A nanobody against a carrier domain-containing protein

How can a binder grip nonpolar side chains that lie among carboxylates, without stripping those charges of water and leaving them unpaired? That is the problem posed by this largely helical site on a carrier domain-containing protein from Alkalilimnicola ehrlichii. All structures and binding changes here come from a computer model's assessment of predicted interfaces, and none is measured.

Target: MYVAPRNPTEERIAALWQELLNVEKVGVYDNFFQVGGNSLIASRLLYRIHDVFEVELPLSQLFEATTVAAIAEMVEEQILREVDALSEHEAEALVD

Starting nanobody: EVQLVESGGGLVQAGGSLRLSCVASGIISYIYSPAWYRQPPGNERDWVATIIFYIPREADSVKGRFTVSRDNAKNTLYLQMNSLEPEDTATYYCWDRRNHIWGQGTLVTVSS

Here is the predicted structure of the unmutated complex.
């Protein structure tokens, strides 16, 4: 059943899927590999996620989280870790 | 070339409010993992607030009084400062993590 993106993170990830898979609609519980995804497209998706959200995720986690919803949760968790790290460091650490 | 330009600083009385803006100029780009810092007179730059994607975080010393936000359509980062105190007096800088670029700063003076 189609479930539309529910937050900005899901919206952006769904848009990346639409672009990379050349499909008009992506539900947040659609399985990446069942809608045309493969390992090459997954690698491209990972690169785009790192660029758009400015976080790093291991490729192995992407293979375990095969839906927009699961990926969005992982991305938001990583963003929160990055934000917490910045709040704990002084300005000189950020220029490195 | 990308430049960051802060604006909105000025002289305000304690308890007042100011809204700072940081606009990226020159090349059309996003302000990547932006943050606000401030440098009180004679002191080091201190982190004030960060927003990554749409997830904001503010320093405990300003939490509840300052709110960071962004408008990607205008390539602009904002800092809404409420309930200002004399201790908030500082030059406020925005920072772009991707390019490691600071703005020139905007001075905020809070009088008692």
């Amino acid at each position: 059943m189609y479930v539309a993106p529910r937050n900005p993170t899901e919206e952006r990830i769904a848009a990346l899927w639409q672009e990379l898979l050349n499909v008009e609609k992506v539900g947040v519980y659609d399985n990446f590999f069942q809608v045309g995804g493969n390992s090459l497209i997954a690698s491209r998706l990972l690169y785009r996620i790192h660029d758009v959200f400015e976080v790093e995720l291991p490729l192995s986690q992407l293979f375990e989280a095969t839906t927009v919803a699961a990926i969005a949760e992982m991305v938001e968790e990583q963003i929160l870790r990055e934000v917490d790290a910045l709040s704990e460091h002084e300005a000189e650490a950020l220029v490195d | 070339e990308v430049q960051l330009v802060e604006s909105g600083g000025g002289l305000v009385q304690a308890g007042g409010s100011l809204r700072l803006s940081c606009v990226a100029s020159g090349i059309i780009s996003y302000i990547y993992s932006p943050a606000w810092y401030r440098q009180p007179p004679g002191n080091e730059r201190d982190w004030v607030a960060t927003i990554i994607f749409y997830i904001p975080r503010e320093a405990d010393s300003v939490k509840g009084r300052f709110t960071v936000s962004r408008d990607n359509a205008k390539n602009t980062l904002y800092l809404q400062m409420n309930s200002l105190e004399p201790e908030d007096t500082a030059t406020y800088y925005c920072w772009d993590r991707r390019n490691h670029i600071w703005g020139q700063g905007t001075l905020v003076t809070v009088s008692s």

Residues are numbered sequentially along each chain, with no antibody scheme. Substitutions are always in the binder. Each mutant is built on and compared with the reference, the best design so far, and its substitutions carry forward only if it becomes the new reference.

What does H100→N do in CDR3, where the histidine has no steady contact with the target?

Result: The substitution is predicted to be tolerated, with little change, and the reference stays. Asparagine finds no lasting partner either, which probably explains the indifference.

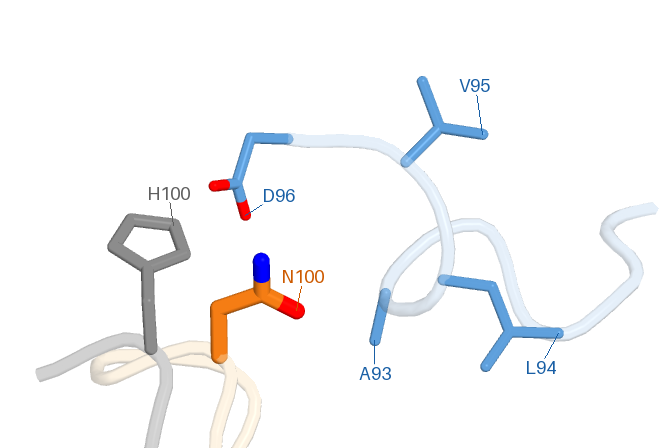
H100→N near target L94, V95 and D96, with the old side chain gray, the new one orange and target residues blue. Here and below, any dashes link polar atoms that lie close in one sampled model; the text follows the consensus of the predictions, so the two can differ.

CDR2 residue R57 lies against target V83 and forms a salt bridge with D84. What happens with R57→Q?

Result: Predicted binding is weaker, and the model cannot place the mutant reliably. Glutamine is polar but neutral, so this acidic helix end may need a positive charge.

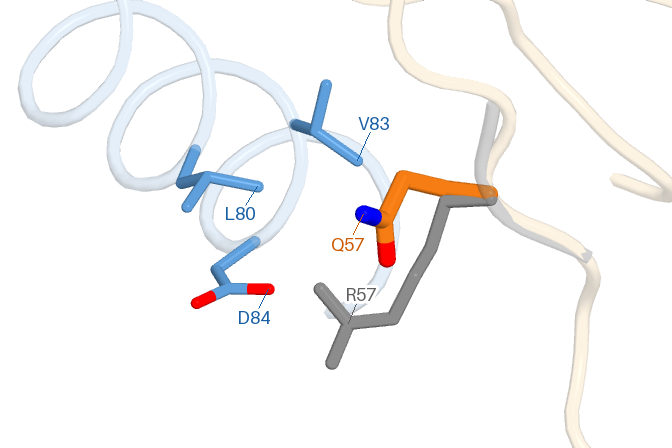
R57→Q overlaid on the earlier pose, with target L80, V83 and D84.

In CDR1, S33 hydrogen-bonds to target E54. What is the effect of S33→K?

Result: It is predicted to strengthen binding, and this mutant becomes the reference. In a shifted pose, lysine hydrogen-bonds and packs with target E54 while forming a salt bridge to E82, which binder R97 gives up. Its length and charge probably let it serve both glutamates.

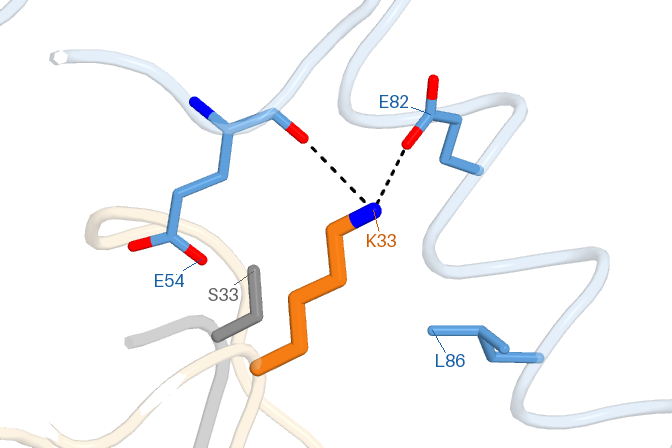
S33→K with target E54, E82 and L86.

I52 in CDR2 nestles against target I79, E82, V83 and L86. How does I52→L fare?

Result: The swap is predicted to be damaging. Leucine keeps only target E82 and V83, and binder K33 loses part of its hold on target E54. The two side chains are isomers, so the position of the branch likely matters.

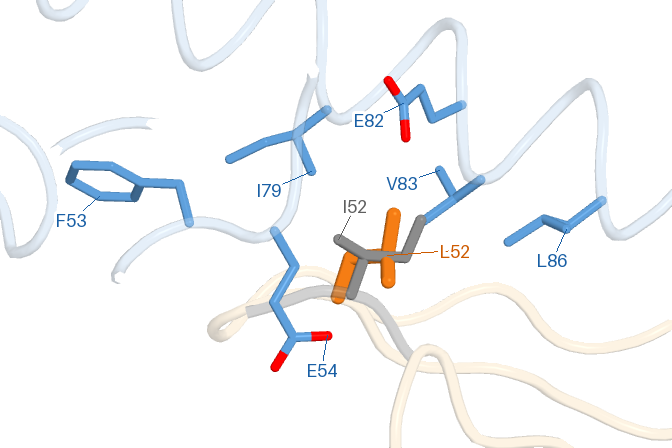
I52→L with target I79, E82, V83 and L86.

Also in CDR2, T50 hydrogen-bonds to target E90, and binder F53 rests on target R12, F53 and I79. What follows from T50→A with F53→Y?

Result: Predicted binding is much weaker, with no trustworthy pose. Alanine removes a hydroxyl, while tyrosine adds one at a largely nonpolar contact. Either could be responsible.

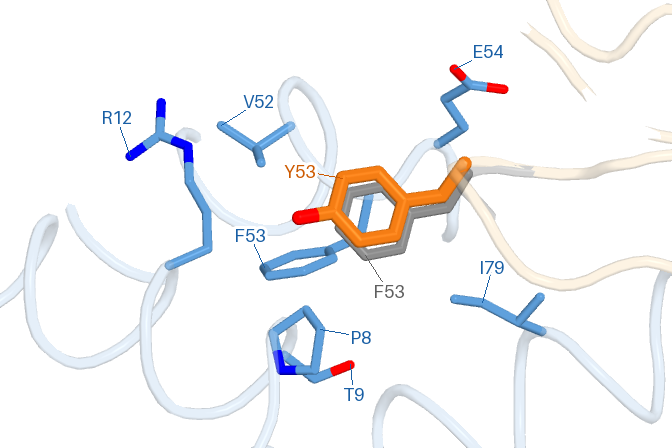
F53→Y with target R12, F53 and I79.

CDR1 residue Y30 packs and hydrogen-bonds with target E54, while I55 in CDR2 covers target E76, I79 and L80. What about Y30→L with I55→M?

Result: The pair is predicted to weaken binding and leaves the pose uncertain. Leucine cannot supply the hydrogen bond and methionine is more flexible than isoleucine, but their effects cannot be separated.

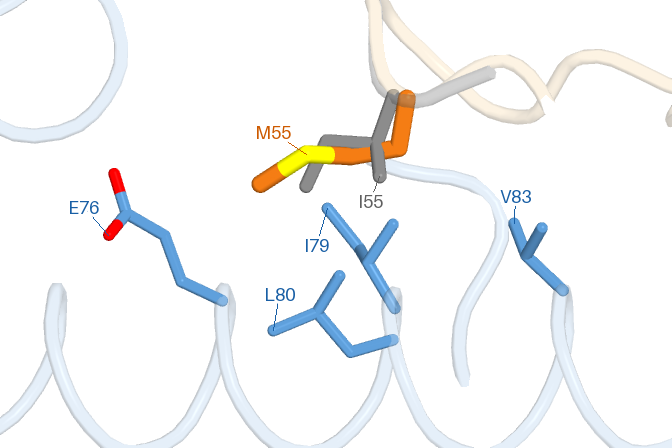
I55→M with target E76, I79 and L80.

Binder K33 links target E54 and E82, and binder F53 meets target R12, F53 and I79. What do K33→S and F53→I do together?

Result: They are predicted to be severely damaging, and no dependable pose emerges. Serine undoes the earlier gain. Since the starting design docked with serine there, losing the aromatic ring probably contributes too.

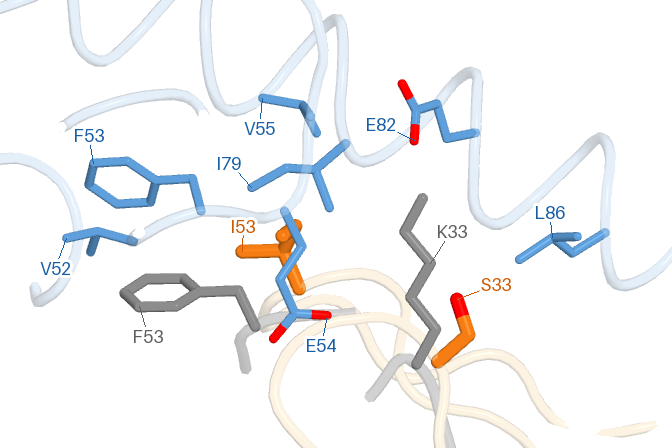
F53→I and K33→S overlaid on the earlier pose, with target F53, E54, I79 and E82.

With binder T50 bonded to target E90 and binder F53 on the patch around target I79, how do T50→Y and F53→L compare?

Result: Predicted binding is far weaker, and the placement is unreliable. Tyrosine may crowd the space that threonine occupied, or leucine may cover less than the flat ring did.

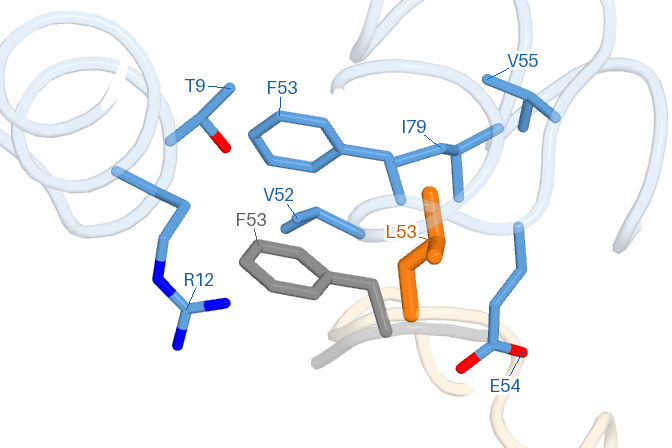
F53→L overlaid on the earlier pose, with target R12, F53 and I79.

Binder I55 touches target E76, I79 and L80, while R97 in CDR3 now leans on target L86 and pairs with E90. What comes of I55→W with R97→P?

Result: The combination is predicted to weaken binding. The pose moves, tryptophan retains target I79 and L80 but not E76, and proline has no steady contact. Binder W47 and T50 also lose their hydrogen bonds to target E90, so leaving that carboxylate unpaired may be part of the cost.

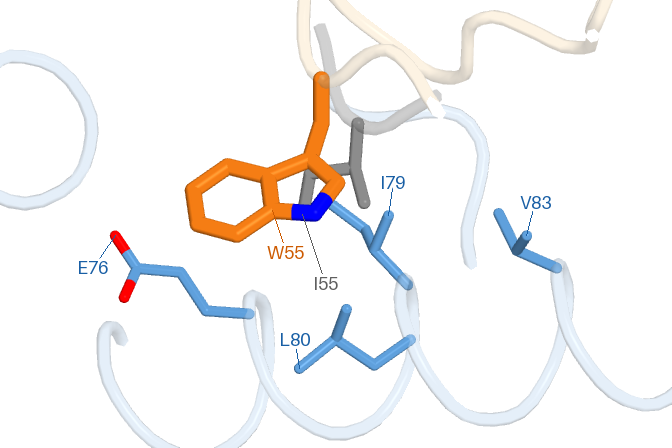
I55→W with target E76, I79 and L80.

Binder F53 sits on target R12, F53 and I79, whereas W95 in CDR3 only grazes target E90. What is the outcome of F53→R with W95→K?

Result: This mutant is predicted to be highly damaging and cannot be docked with confidence. Even on an acidic target, positive charge probably needs the right location, and arginine here could repel target R12. Losing W95 might also disturb the binder's own packing.

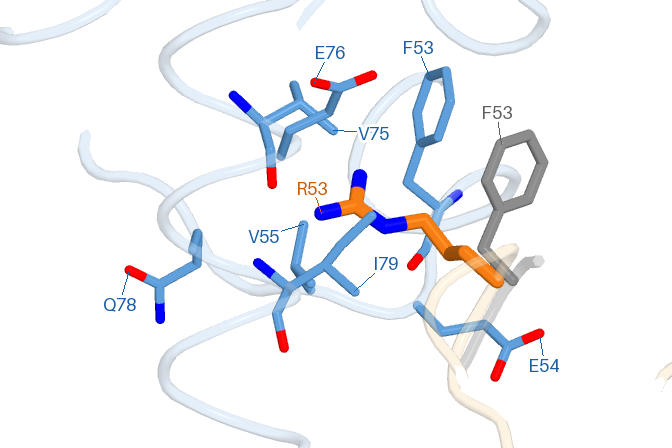
F53→R overlaid on the earlier pose, with target F53, E54, E76 and I79.

Binder Y30 and Y32 both lie against target E54, and Y30 also hydrogen-bonds to it. What do Y30→N and Y32→N change?

Result: Predicted binding is weaker. Binder N30 has no steady partner, N32 only brushes target E54, and hydrogen bonds to target E90 are lost elsewhere. Shortening both side chains at once may leave E54 too loosely held.

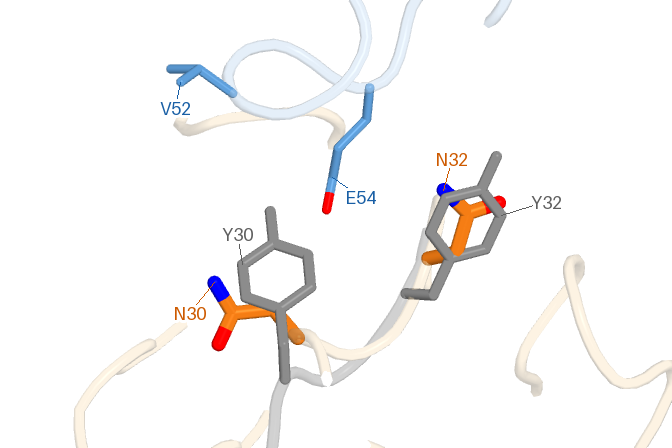
Y30→N and Y32→N with target V52 and E54.

Binder R57 still contacts target V83 and pairs with D84. How does R57→L behave?

Result: It is predicted to be damaging. Leucine packs against target L80 and V83 in an altered pose, but the salt bridge is gone. Together with the glutamine result, this suggests that charge matters here more than extra nonpolar contact.

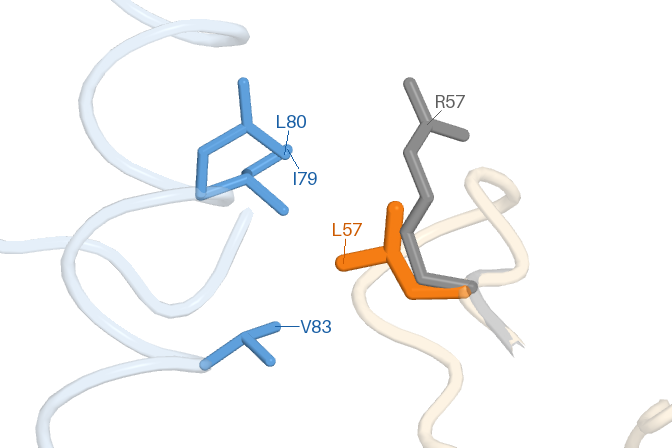
R57→L with target I79, L80 and V83, the old binder overlaid on the new pose.

Binder F53 contacts target R12, F53 and I79, and binder I55 contacts target E76, I79 and L80. What happens with F53→W and I55→F?

Result: The pair is predicted to be strongly advantageous and gives the new reference. As the pose shifts, tryptophan keeps the old partners, adds target P8 and T9, and hydrogen-bonds to T9. Phenylalanine keeps all of isoleucine's partners, while binder Y30 releases target E54. Broader rings probably cover this patch more fully, though neither substitution can be credited alone.

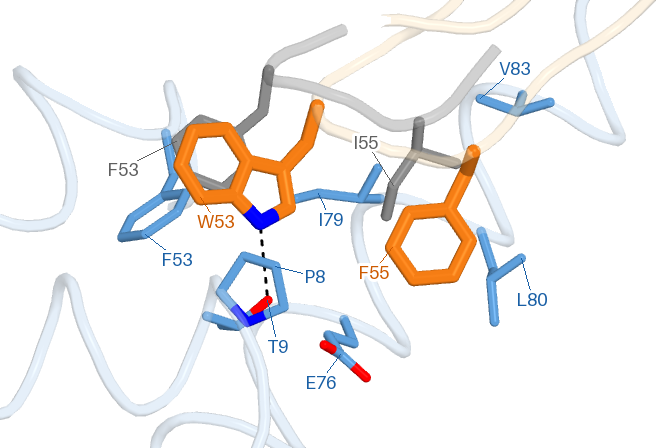
F53→W and I55→F with target P8, T9, F53, E76, I79 and L80.

Binder Y30 now only skims target V52, and P56 in CDR2 scarcely reaches target V83. What do Y30→E and P56→K bring?

Result: Predicted binding is weaker. The pose changes, glutamate lands near the like charge of target E54, and lysine finds no steady partner. Repulsion is a plausible cause, as is losing proline's restraint on the loop.

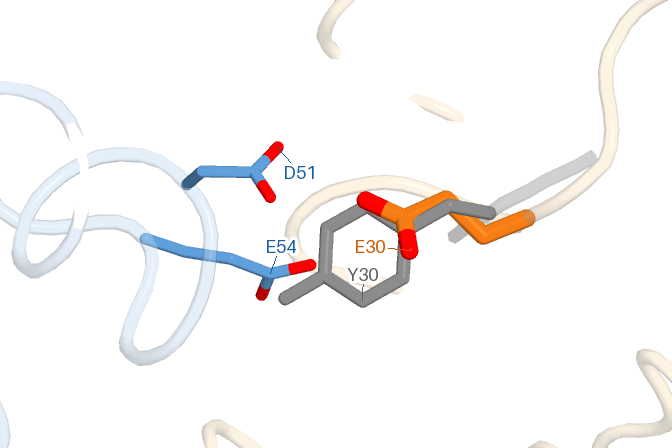
Y30→E with target D51 and E54, the old binder overlaid on the new pose.

Binder Y32 packs against target F53 and E54 and hydrogen-bonds to the backbone of that F53. Binder R57 touches target V83 and now bonds to the backbone of V83, D84 and L86. What about Y32→N with R57→K?

Result: These substitutions are predicted to strengthen binding, and both enter the reference. Asparagine touches only target E54. Lysine preserves the backbone bonds and adds packing on target L86, and its positive charge plausibly suits the carbonyls exposed at the helix end. Which substitution supplies the gain is unresolved.

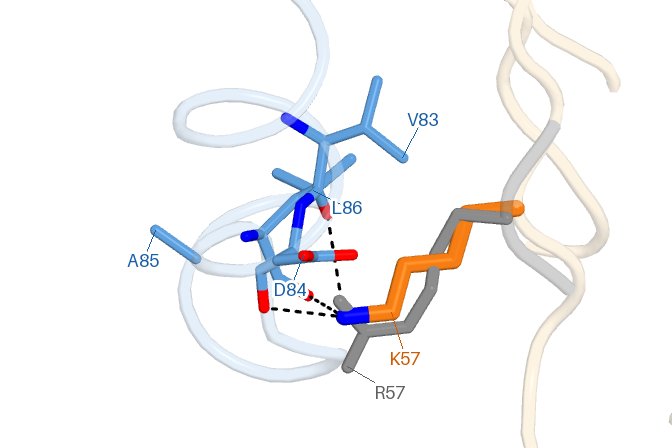
R57→K with target V83, D84, A85 and L86.

R98 in CDR3 hydrogen-bonds to the backbone of target D51 and forms a salt bridge with E54. What does R98→P do?

Result: Predicted binding is much weaker. Proline makes only glancing contact with target E54. Having neither charge nor a hydrogen-bond donor, it likely removes an anchor, and it may also distort the loop.

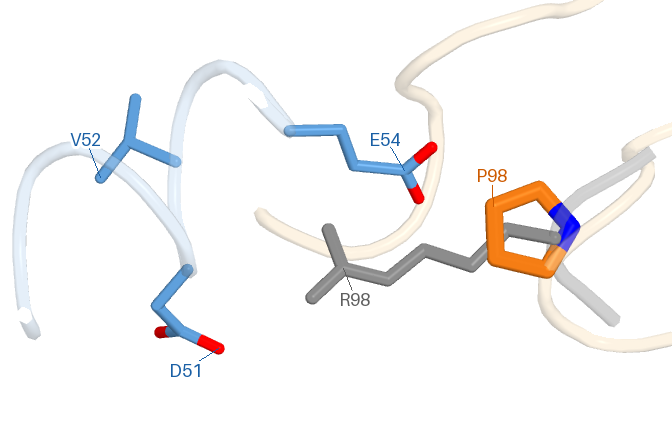
R98→P with target D51, V52 and E54.

Binder I52 lies on target I79, E82 and V83, and binder F55 on target E76, I79 and L80. How do I52→P and F55→D fare?

Result: They are predicted to weaken binding greatly. The pose shifts, proline loses target E82, and aspartate makes no steady contact. A carboxylate probably fits poorly beside target E76 and nonpolar neighbors, though proline may share the blame.

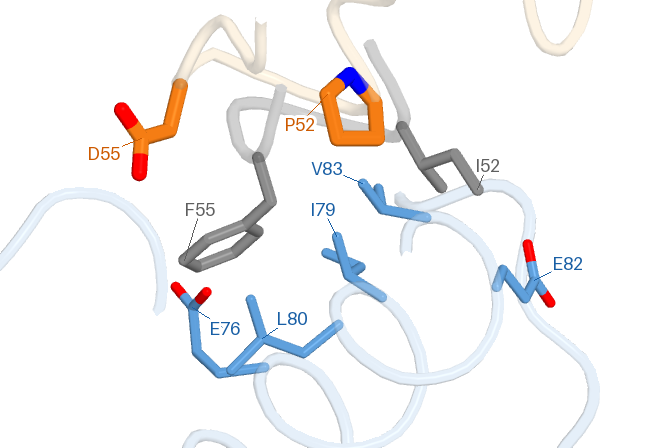
I52→P and F55→D with target E76, I79, L80, E82 and V83.

Binder N32 rests against target E54. What is the effect of N32→H?

Result: It is predicted to be damaging. Histidine keeps that contact and adds a hydrogen bond, yet binder Y37 and W47 lose contacts with target L86, A91 and E92. The local contacts do not explain the outcome.

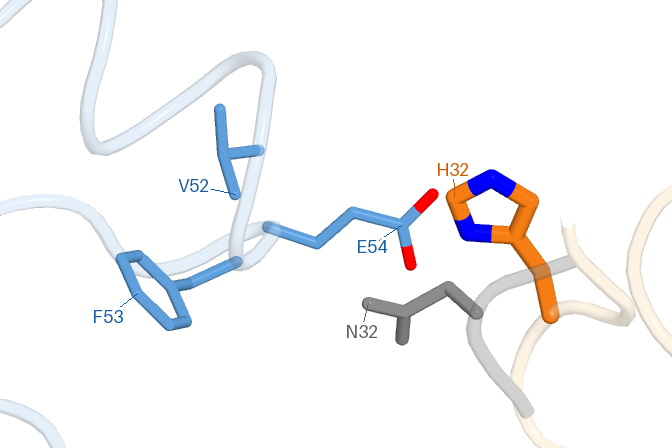
N32→H with target V52, F53 and E54.

The best design overall carries Y32→N, S33→K, F53→W, I55→F and R57→K. Its modelled interface is confident, and its predicted binding is far stronger than the starting nanobody's.

Final nanobody: EVQLVESGGGLVQAGGSLRLSCVASGIISYINKPAWYRQPPGNERDWVATIIWYFPKEADSVKGRFTVSRDNAKNTLYLQMNSLEPEDTATYYCWDRRNHIWGQGTLVTVSS

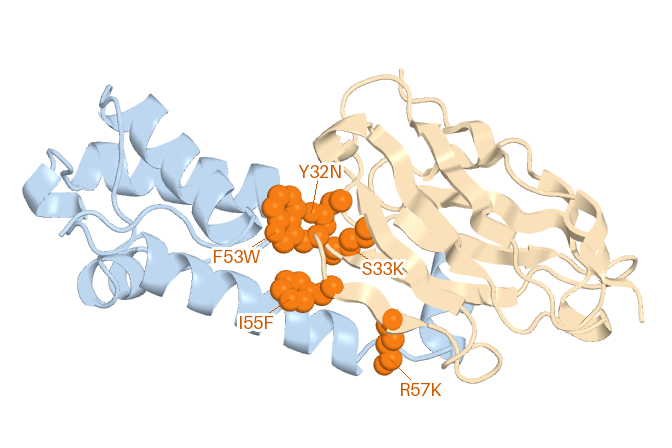
The final complex, with the target pale blue, the binder pale orange and side chains that differ from the start as orange spheres.

For this target, the predictions favor a nonpolar CDR2 center flanked by positive charges. Binder W53 and F55, favored as a pair, cover the stretch from target P8, T9 and F53 to I79 and L80, and isoleucine is preferred to leucine at binder position 52. Binder K33 pairs with target E54 and E82, R98 holds target D51 and E54, and position 57 wants a positive side chain at the helix end near target D84. Binder Y37, W47, W95 and W102 add packing from target L86 to V95, though none was tested alone.

The predictions argue against neutral residues at binder position 57, proline at 98 and histidine at 32. Less certainly, because they came in pairs, they disfavor acidic residues at 30 or 55 and tyrosine, aliphatic side chains or arginine at 53.